The target was a stress response protein from Enterobacteriaceae.

Target sequence: MQKKMTVDFANTMHDGASVSLRGNLISHKGEDRYVFRDKSGEINVVIPAAVFDGREVQPDQMINISGSLDKKSAPAVVRVTHLQK

Starting nanobody (VHH), numbered sequentially along the chain: QVQLQESGGGLVMTGGSLRLSCAVSGRNASSLDMAWFRQAPGKEREFVSGMSSNGVLKYSADSVKDRFTISRDKTKNTVYLQMNSLKPEDTAVYYCAALLEDVTFDEIKAEDVKYWGQGTQVTVSS

Computed backbone of the complex, before any changes:
Amino acid sequence: MQKKMTVDFANTMHDGASVSLRGNLISHKGEDRYVFRDKSGEINVVIPAAVFDGREVQPDQMINISGSLDKKSAPAVVRVTHLQK
Amino acid sequence: QVQLQESGGGLVMTGGSLRLSCAVSGRNASSLDMAWFRQAPGKEREFVSGMSSNGVLKYSADSVKDRFTISRDKTKNTVYLQMNSLKPEDTAVYYCAALLEDVTFDEIKAEDVKYWGQGTQVTVSS
Repeated sequence: MQKKMTVDFANTMHDGASVSLRGNLISHKGEDRYVFRDKSGEINVVIPAAVFDGREVQPDQMINISGSLDKKSAPAVVRVTHLQK
Repeated sequence: QVQLQESGGGLVMTGGSLRLSCAVSGRNASSLDMAWFRQAPGKEREFVSGMSSNGVLKYSADSVKDRFTISRDKTKNTVYLQMNSLKPEDTAVYYCAALLEDVTFDEIKAEDVKYWGQGTQVTVSS
């Protein structure tokens, strides 16, 4: 399940789909919400503090994230369960 | 509504260190993304370092990246700038800043600032 997809492809997938992305965390939208960017575009992500596990992230640092796509509300978000630097 | 008060500035020799503090108070102060800016004589305010309110997302300007570290003590609502290996070109008034929401952290500009502090002078002598 380690195949990475692009943000624009992830946005085409169904609600609840498993997604795996590589890119940058570029902004904070408050609480556990962020904007994630790759070459194809941007997507909103929810990353709980436990997933960071005390780590810090820079906007120019590529990271891998995976989780599930939530399209029940607009805009869609990825609910991240795993993060690797 | 939100008040920012800097402290810790002063005179220091080249190669020295200083730690700036910024006390943040007011409604929802702990939820603010924060940054430090500086203004040298005759120049515009420039971004130095920023961090998200939860401390996870951090970024510093290339000129200070290896020498300055932003941090936060959420229990005291205080933001710090640890400045090491200081150079004369670091001489400036340093401003604590509370950022607008949803700022792109590798492109932080003065237009992204919601609240400014009063500034604290840092002077680095040869």

All structures and changes in binding described here were predicted by computation, and none was measured.

Trial 1 changed the binder's aspartate 102 to histidine, in CDR3, and predicted binding was weaker than for the starting design, which remained the incumbent. The aspartate had hydrogen-bonded to the target's Ser27, paired backbone to backbone with His28 and rested against Lys29. Histidine kept only the last of these contacts, so the lost hydrogen bonds were the likely cost.

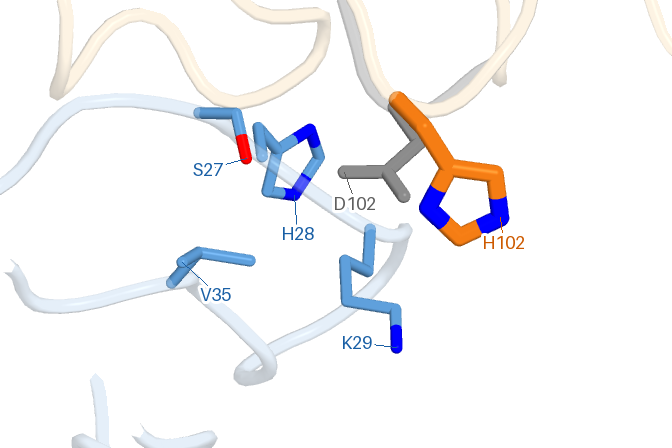
Aspartate 102 to histidine, with the old side chain in gray, the new one in orange and the target's Ser27, His28, Lys29 and Val35 in blue. Each close-up shows one of several predicted models, with close polar atoms joined by dashes; the text counts only contacts that most of the models share.

In trial 2, valine 103 to proline, also in CDR3, was computed to be highly unfavorable. Valine had only grazed the target, whereas proline made a backbone hydrogen bond to target Ser27. However, binder Asp33 lost its hold on target His28, and binder Asn54 its bond to the backbone of target Glu31. The rigid proline may have shifted how the loops sat.

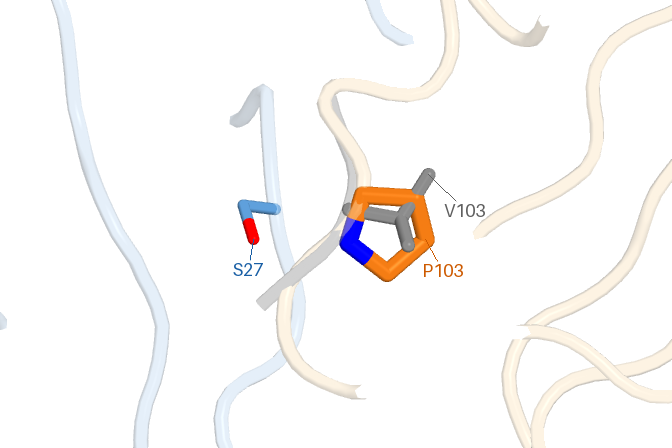
Valine 103 to proline, beside the target's Ser27.

Lysine 58 to threonine, the CDR2 replacement in trial 3, was predicted to be harmful. The backbone hydrogen bond with target Val57 survived, but the packing and salt bridge with target Glu56 disappeared, as might be expected of a short, uncharged side chain. Binder Asp102 also lost its bond to target Ser27.

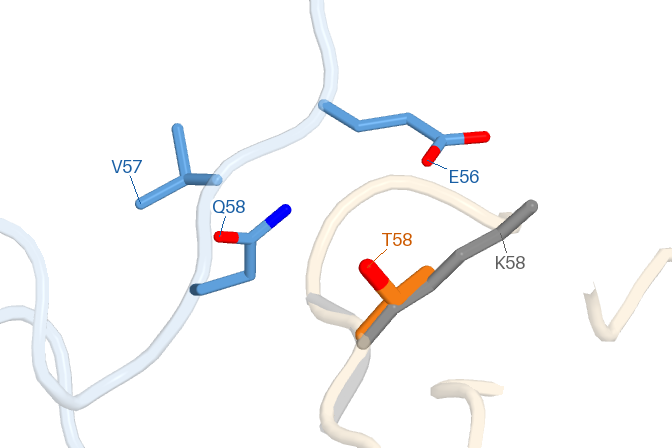
Lysine 58 to threonine, with the target's Glu56, Val57 and Gln58.

Trial 4 changed leucine 57 to tryptophan in CDR2, and predicted binding was much weaker. Leucine had nestled among the target's Ser27, Val57, Gln58 and Pro59. With tryptophan the complex could not be modelled reliably, so crowding by the large ring was only a plausible explanation.

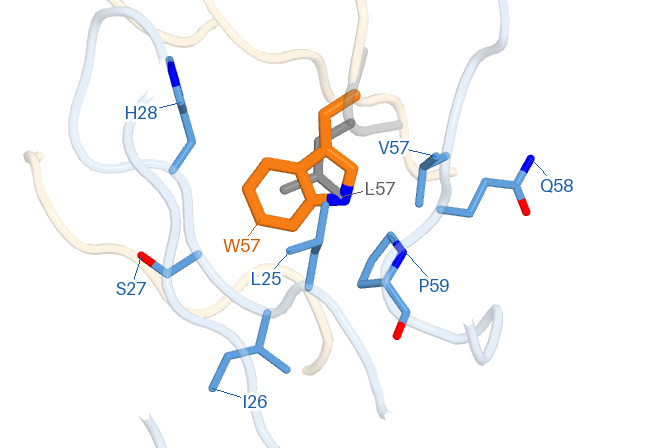
Leucine 57 to tryptophan, among target residues including Ser27, Val57, Gln58 and Pro59.

In trial 5, valine 56 to arginine in CDR2 was computed to be favorable, and this design became the incumbent. Both residues lay against the target's Phe52 and shared a backbone hydrogen bond with its Val57. The longer side chain may have covered the aromatic ring better, but the unchanged contacts did not explain the gain.

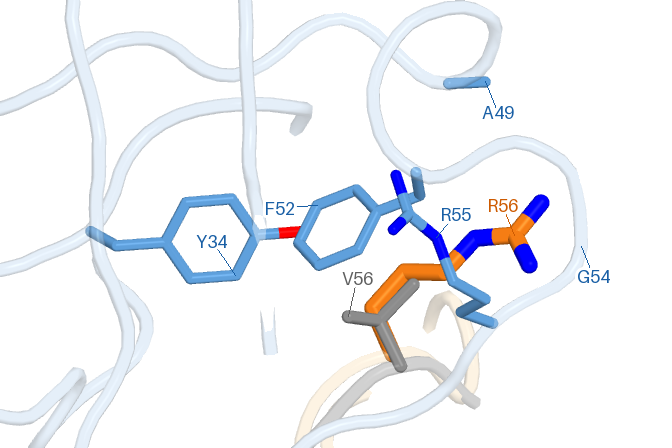
Valine 56 to arginine, with the target's Tyr34, Ala49, Phe52, Gly54 and Arg55.

Trial 6 combined serine 52 to tyrosine with asparagine 54 to isoleucine, both in CDR2, and the pair was predicted to be very harmful. Serine had sat against target His28, while asparagine had hydrogen-bonded to the target's Tyr34 and Glu31 backbone. No trustworthy arrangement of the new complex emerged, and the effects of the two replacements could not be separated.

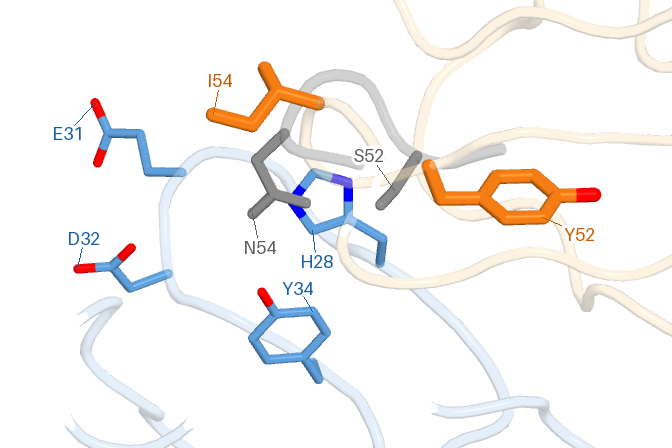
Serine 52 to tyrosine and asparagine 54 to isoleucine, near the target's His28, Glu31, Asp32 and Tyr34.

With leucine 57 to serine in trial 7, predicted binding was far weaker. Again the binder could not be placed with confidence. A small polar residue probably could not replace leucine's packing around target Pro59. Taken with the tryptophan result, this suggested a site suited to a medium-sized hydrophobic side chain.

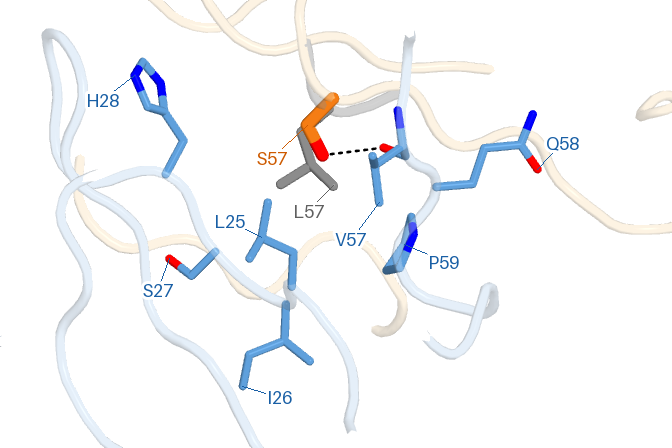
Leucine 57 to serine, among target residues including Ser27, Val57, Gln58 and Pro59.

Trial 8, serine 52 to glycine, was computed to be unfavorable. Without a side chain the position kept only a faint contact with target His28, and the bond between binder Asp102 and target Ser27 was lost. Reduced packing and a more flexible loop could both have contributed.

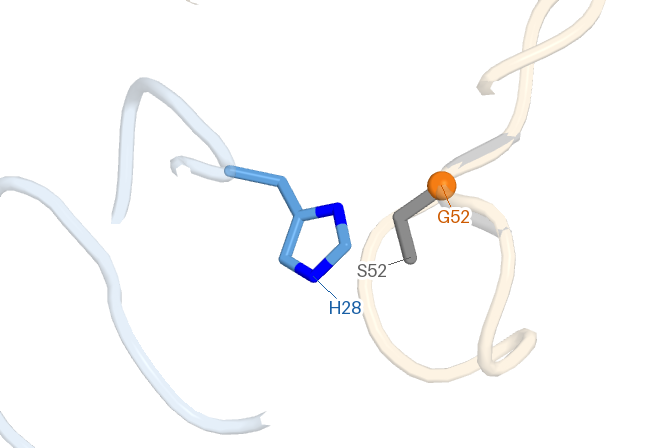
Serine 52 to glycine, beside the target's His28.

Arginine 56 to threonine, in trial 9, gave weaker predicted binding than the incumbent. Threonine preserved the contact with the target's Phe52 and the backbone bond with its Val57, and added a hydrogen bond to its Tyr34. These contacts did not account for the decline, though side-chain reach may have mattered more here than an extra polar bond.

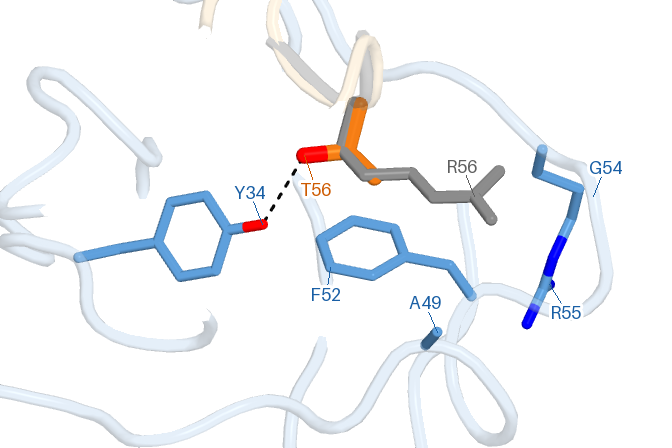
Arginine 56 to threonine, with the target's Tyr34, Ala49, Phe52, Gly54 and Arg55.

Trial 10 changed serine 52 to isoleucine, which was predicted to be very harmful. Isoleucine touched the target's Tyr34 as well as its His28, but binder Asp102 no longer bonded to target Ser27. The bulky, branched side chain may have made room for itself at the expense of the surrounding fit.

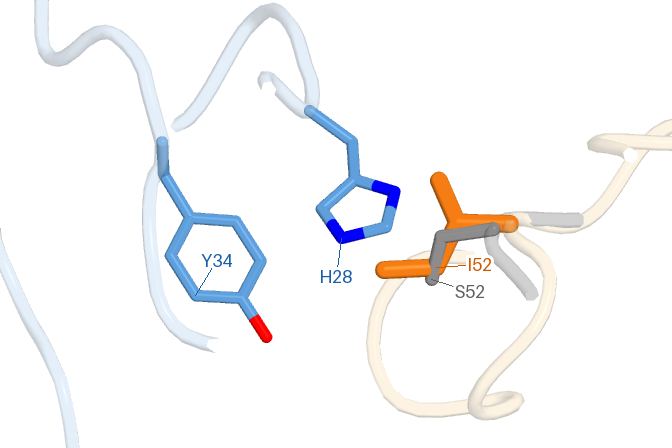
Serine 52 to isoleucine, with the target's His28 and Tyr34.

In trial 11, aspartate 102 to tyrosine and phenylalanine 105 to methionine, both in CDR3, were together computed to be highly unfavorable. Tyrosine leaned on target Lys29 but lacked the aspartate's hydrogen bond to target Ser27. Methionine kept the backbone bond with target Ile26 while giving up the ring's contact with target Pro59. Either loss, or both, could have been responsible.

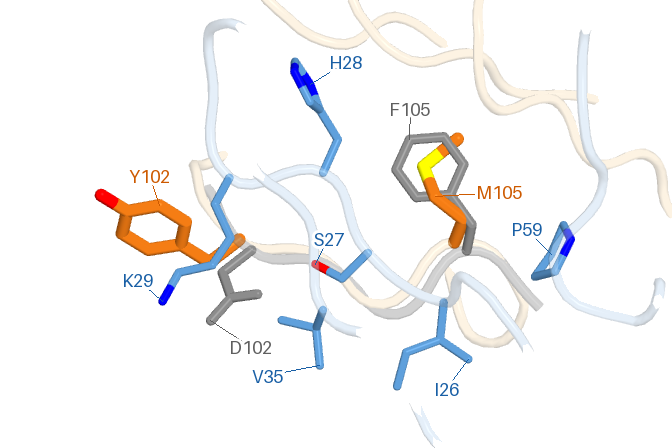
Aspartate 102 to tyrosine and phenylalanine 105 to methionine, with target residues including Ile26, Ser27, Lys29 and Pro59.

Trial 12 changed aspartate 33 to asparagine in CDR1, and predicted binding was much weaker. Aspartate had both hydrogen-bonded to target His28 and packed against it. Asparagine lost the packing, kept a hydrogen bond and added another to that residue's backbone. New bonds also joined binder Asn54 to target His28 and the backbone of binder Val103 to target Ser27, while binder Asp102 lost its bond to that serine. Since aspartate and asparagine are nearly the same size, a negative charge beside the histidine may have been worth more than the added bonds.

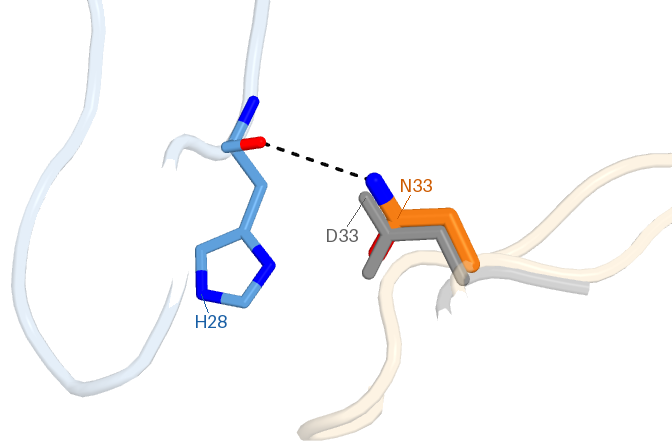
Aspartate 33 to asparagine, beside the target's His28.

Asparagine 54 to leucine, in trial 13, was predicted to be harmless but no real improvement, so the incumbent stayed. Leucine gave up the hydrogen bonds to the target's Tyr34 and Glu31 backbone and merely brushed its Glu31 and Asp32. Those bonds apparently brought little net benefit, perhaps because water could satisfy the same groups.

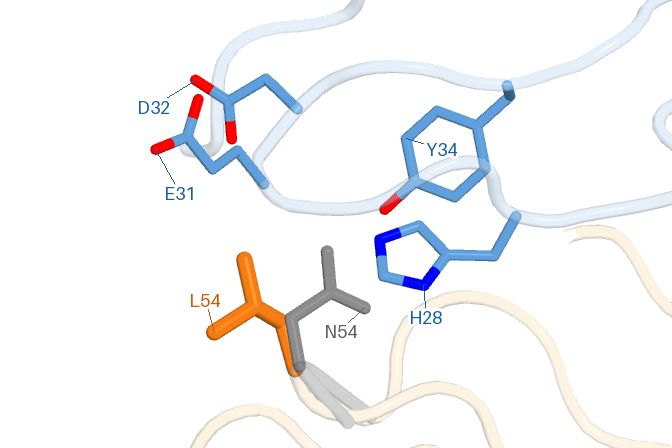
Asparagine 54 to leucine, with the target's His28, Glu31, Asp32 and Tyr34.

Trial 14 paired phenylalanine 105 to tyrosine with aspartate 106 to leucine in CDR3. Predicted binding was stronger, and both replacements joined Arg56 in the incumbent. Tyrosine retained the backbone bond with target Ile26 and the contact with target Pro59. Leucine gave up the aspartate's salt bridge to the target's Arg37, stayed against its Pro59 and reached its Asp60. More nonpolar cover for the proline, or less negative charge near Asp60, may have helped, but neither replacement was tested alone.

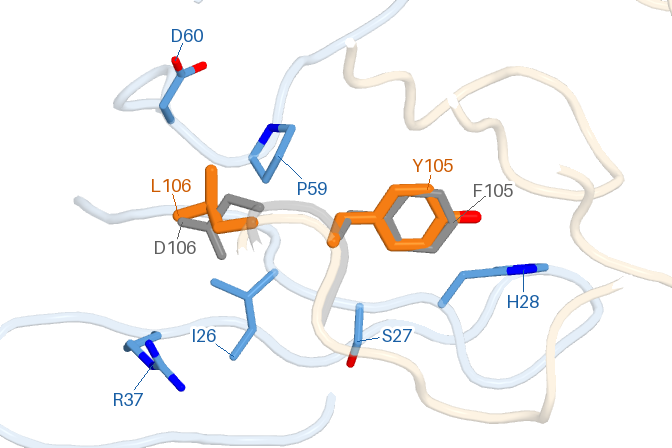
Phenylalanine 105 to tyrosine and aspartate 106 to leucine, with target residues including Ile26, Arg37, Pro59 and Asp60.

In trial 15, threonine 104 to methionine together with tyrosine 105 to isoleucine was computed to be strongly unfavorable. Binder position 104 made only glancing contacts before and after, and isoleucine kept the tyrosine's contacts with the target's Ile26 and Pro59. The visible losses lay elsewhere in CDR3, where Asp102 gave up its backbone bond with target His28 and the salt bridge it had by then formed with target Lys29. One or both replacements may have reshaped the loop.

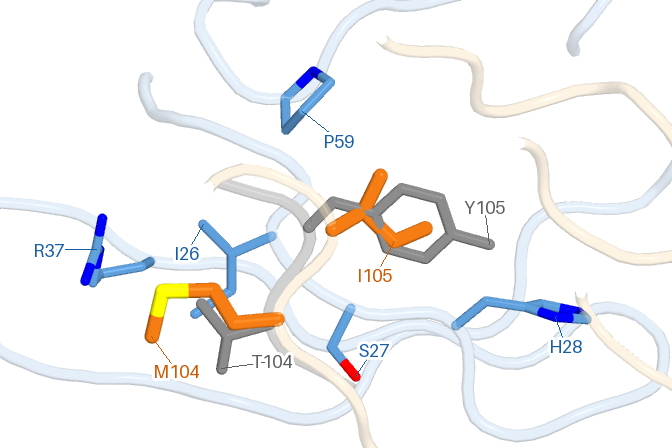
Threonine 104 to methionine and tyrosine 105 to isoleucine, near the target's Ile26, Ser27, His28, Arg37 and Pro59.

Serine 52 to threonine, in trial 16, was predicted to be harmful. Both residues rested on target His28, so the contacts offered no explanation. Because glycine and isoleucine had also fared worse than serine, the space seemed to call for a small side chain, with little room for even an added methyl group.

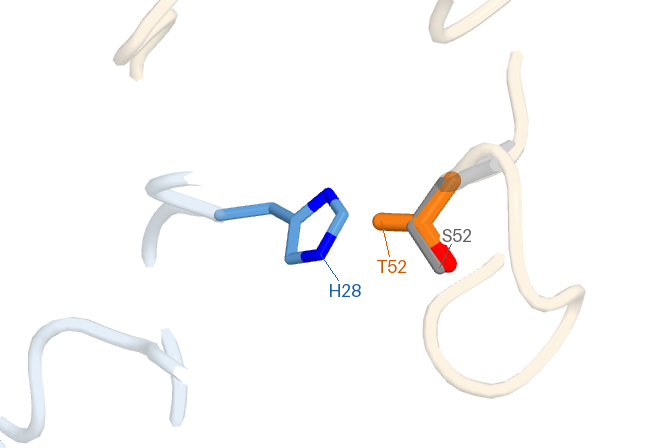
Serine 52 to threonine, beside the target's His28.

Trial 17 changed arginine 56 to tryptophan, which was predicted to be helpful and was carried into the incumbent. Tryptophan kept the contact with the target's Phe52 and the backbone bond with its Val57, and spread onto its Ala49, Gly54 and Arg55. The coverage offered by the broad ring probably outweighed the packing lost between binder Leu57 and target Val57 and between binder Asp102 and target Lys29.

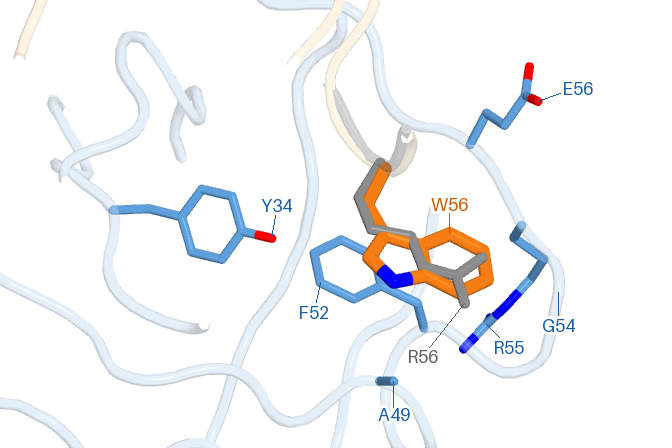
Arginine 56 to tryptophan, with target residues including Ala49, Phe52, Gly54 and Arg55.

With leucine 57 to tryptophan and lysine 58 to phenylalanine in trial 18, predicted binding was far weaker. In the incumbent, leucine lay against the target's Leu25, Ser27, Gln58 and Pro59, and lysine formed the salt bridge with its Glu56. The variant yielded no dependable model of the complex. Tryptophan alone had already been very unfavorable here, and phenylalanine could not supply a positive charge, but their shares in the result were unknown.

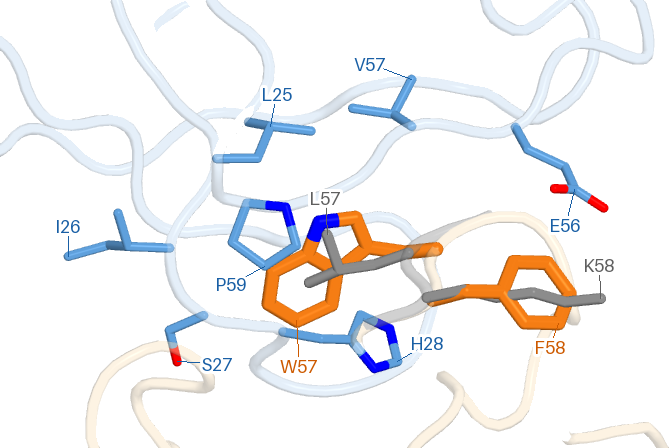
Leucine 57 to tryptophan and lysine 58 to phenylalanine, with target residues including Leu25, Ser27, Glu56 and Pro59.

Trial 19 combined lysine 58 to tyrosine with leucine 106 to isoleucine and was computed to be highly unfavorable. Tyrosine lost the lysine's interactions with the target's Glu56 and Val57 and only skimmed its His28 and Pro59. Isoleucine found no lasting contact where leucine had covered the target's Pro59 and Asp60. Binder Trp56 also parted from target Arg55, and binder Asp102 lost its bonds to the target's Ser27 and His28. The pair appeared to loosen both CDR2 and CDR3.

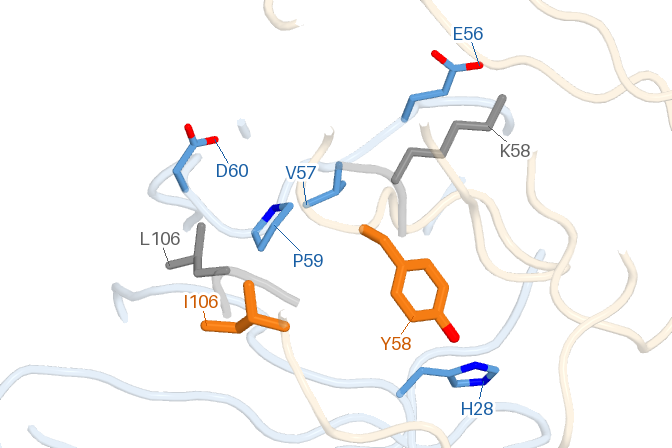
Lysine 58 to tyrosine and leucine 106 to isoleucine, with the target's His28, Glu56, Val57, Pro59 and Asp60.

The best design overall was the incumbent from trial 17, which differed from the start by valine 56 to tryptophan, phenylalanine 105 to tyrosine and aspartate 106 to leucine. Its predicted binding was much stronger than that of the starting nanobody, and its interface was modelled with confidence.

Final sequence: QVQLQESGGGLVMTGGSLRLSCAVSGRNASSLDMAWFRQAPGKEREFVSGMSSNGWLKYSADSVKDRFTISRDKTKNTVYLQMNSLKPEDTAVYYCAALLEDVTYLEIKAEDVKYWGQGTQVTVSS

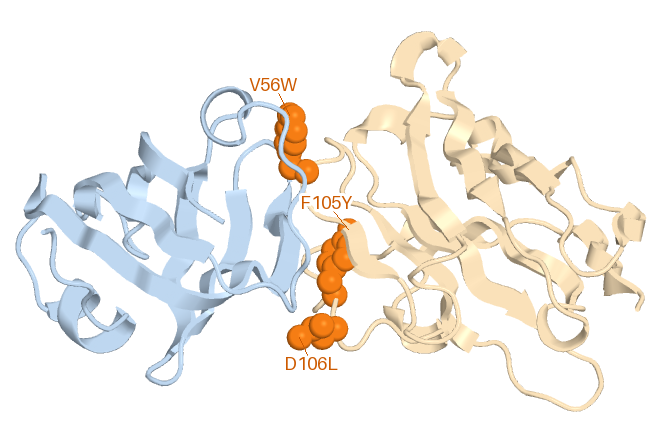
The whole final complex, with the target in pale blue, the binder in pale orange and the side chains that differ from the start as orange spheres.

The predictions favored a binder that held the target's Ile26 to Lys29 strand and its Gly54 to Asp60 loop, with backbone hydrogen bonds from binder positions 56, 102 and 105. In CDR2 they favored a large side chain at 56, with tryptophan the best tried, over target Phe52. Beside it they preferred a medium-sized hydrophobic leucine at 57 and a positive lysine at 58 facing target Glu56. Around the target's Ser27, His28 and Lys29, they preferred aspartates at binder positions 33 and 102 and a small serine at 52. Target Pro59 was best served by the binder's aromatic Tyr105 and aliphatic Leu106, favored as a pair. Binder Tyr59 also lay on that proline, and framework Lys65 formed a salt bridge with target Asp60, though neither was varied. Binder position 54 tolerated leucine in place of asparagine.

The predictions argued against shrinking or enlarging binder residues 52 and 57, removing the charges at 33, 58 and 102, and placing proline at 103. Both pairs of replacements that removed the aromatic ring at 105 were also computed to be very unfavorable. Extra hydrogen bonds or packing did not by themselves strengthen predicted binding, and the favored designs extended their cover of the target while preserving the polar contacts around its Ser27 and His28.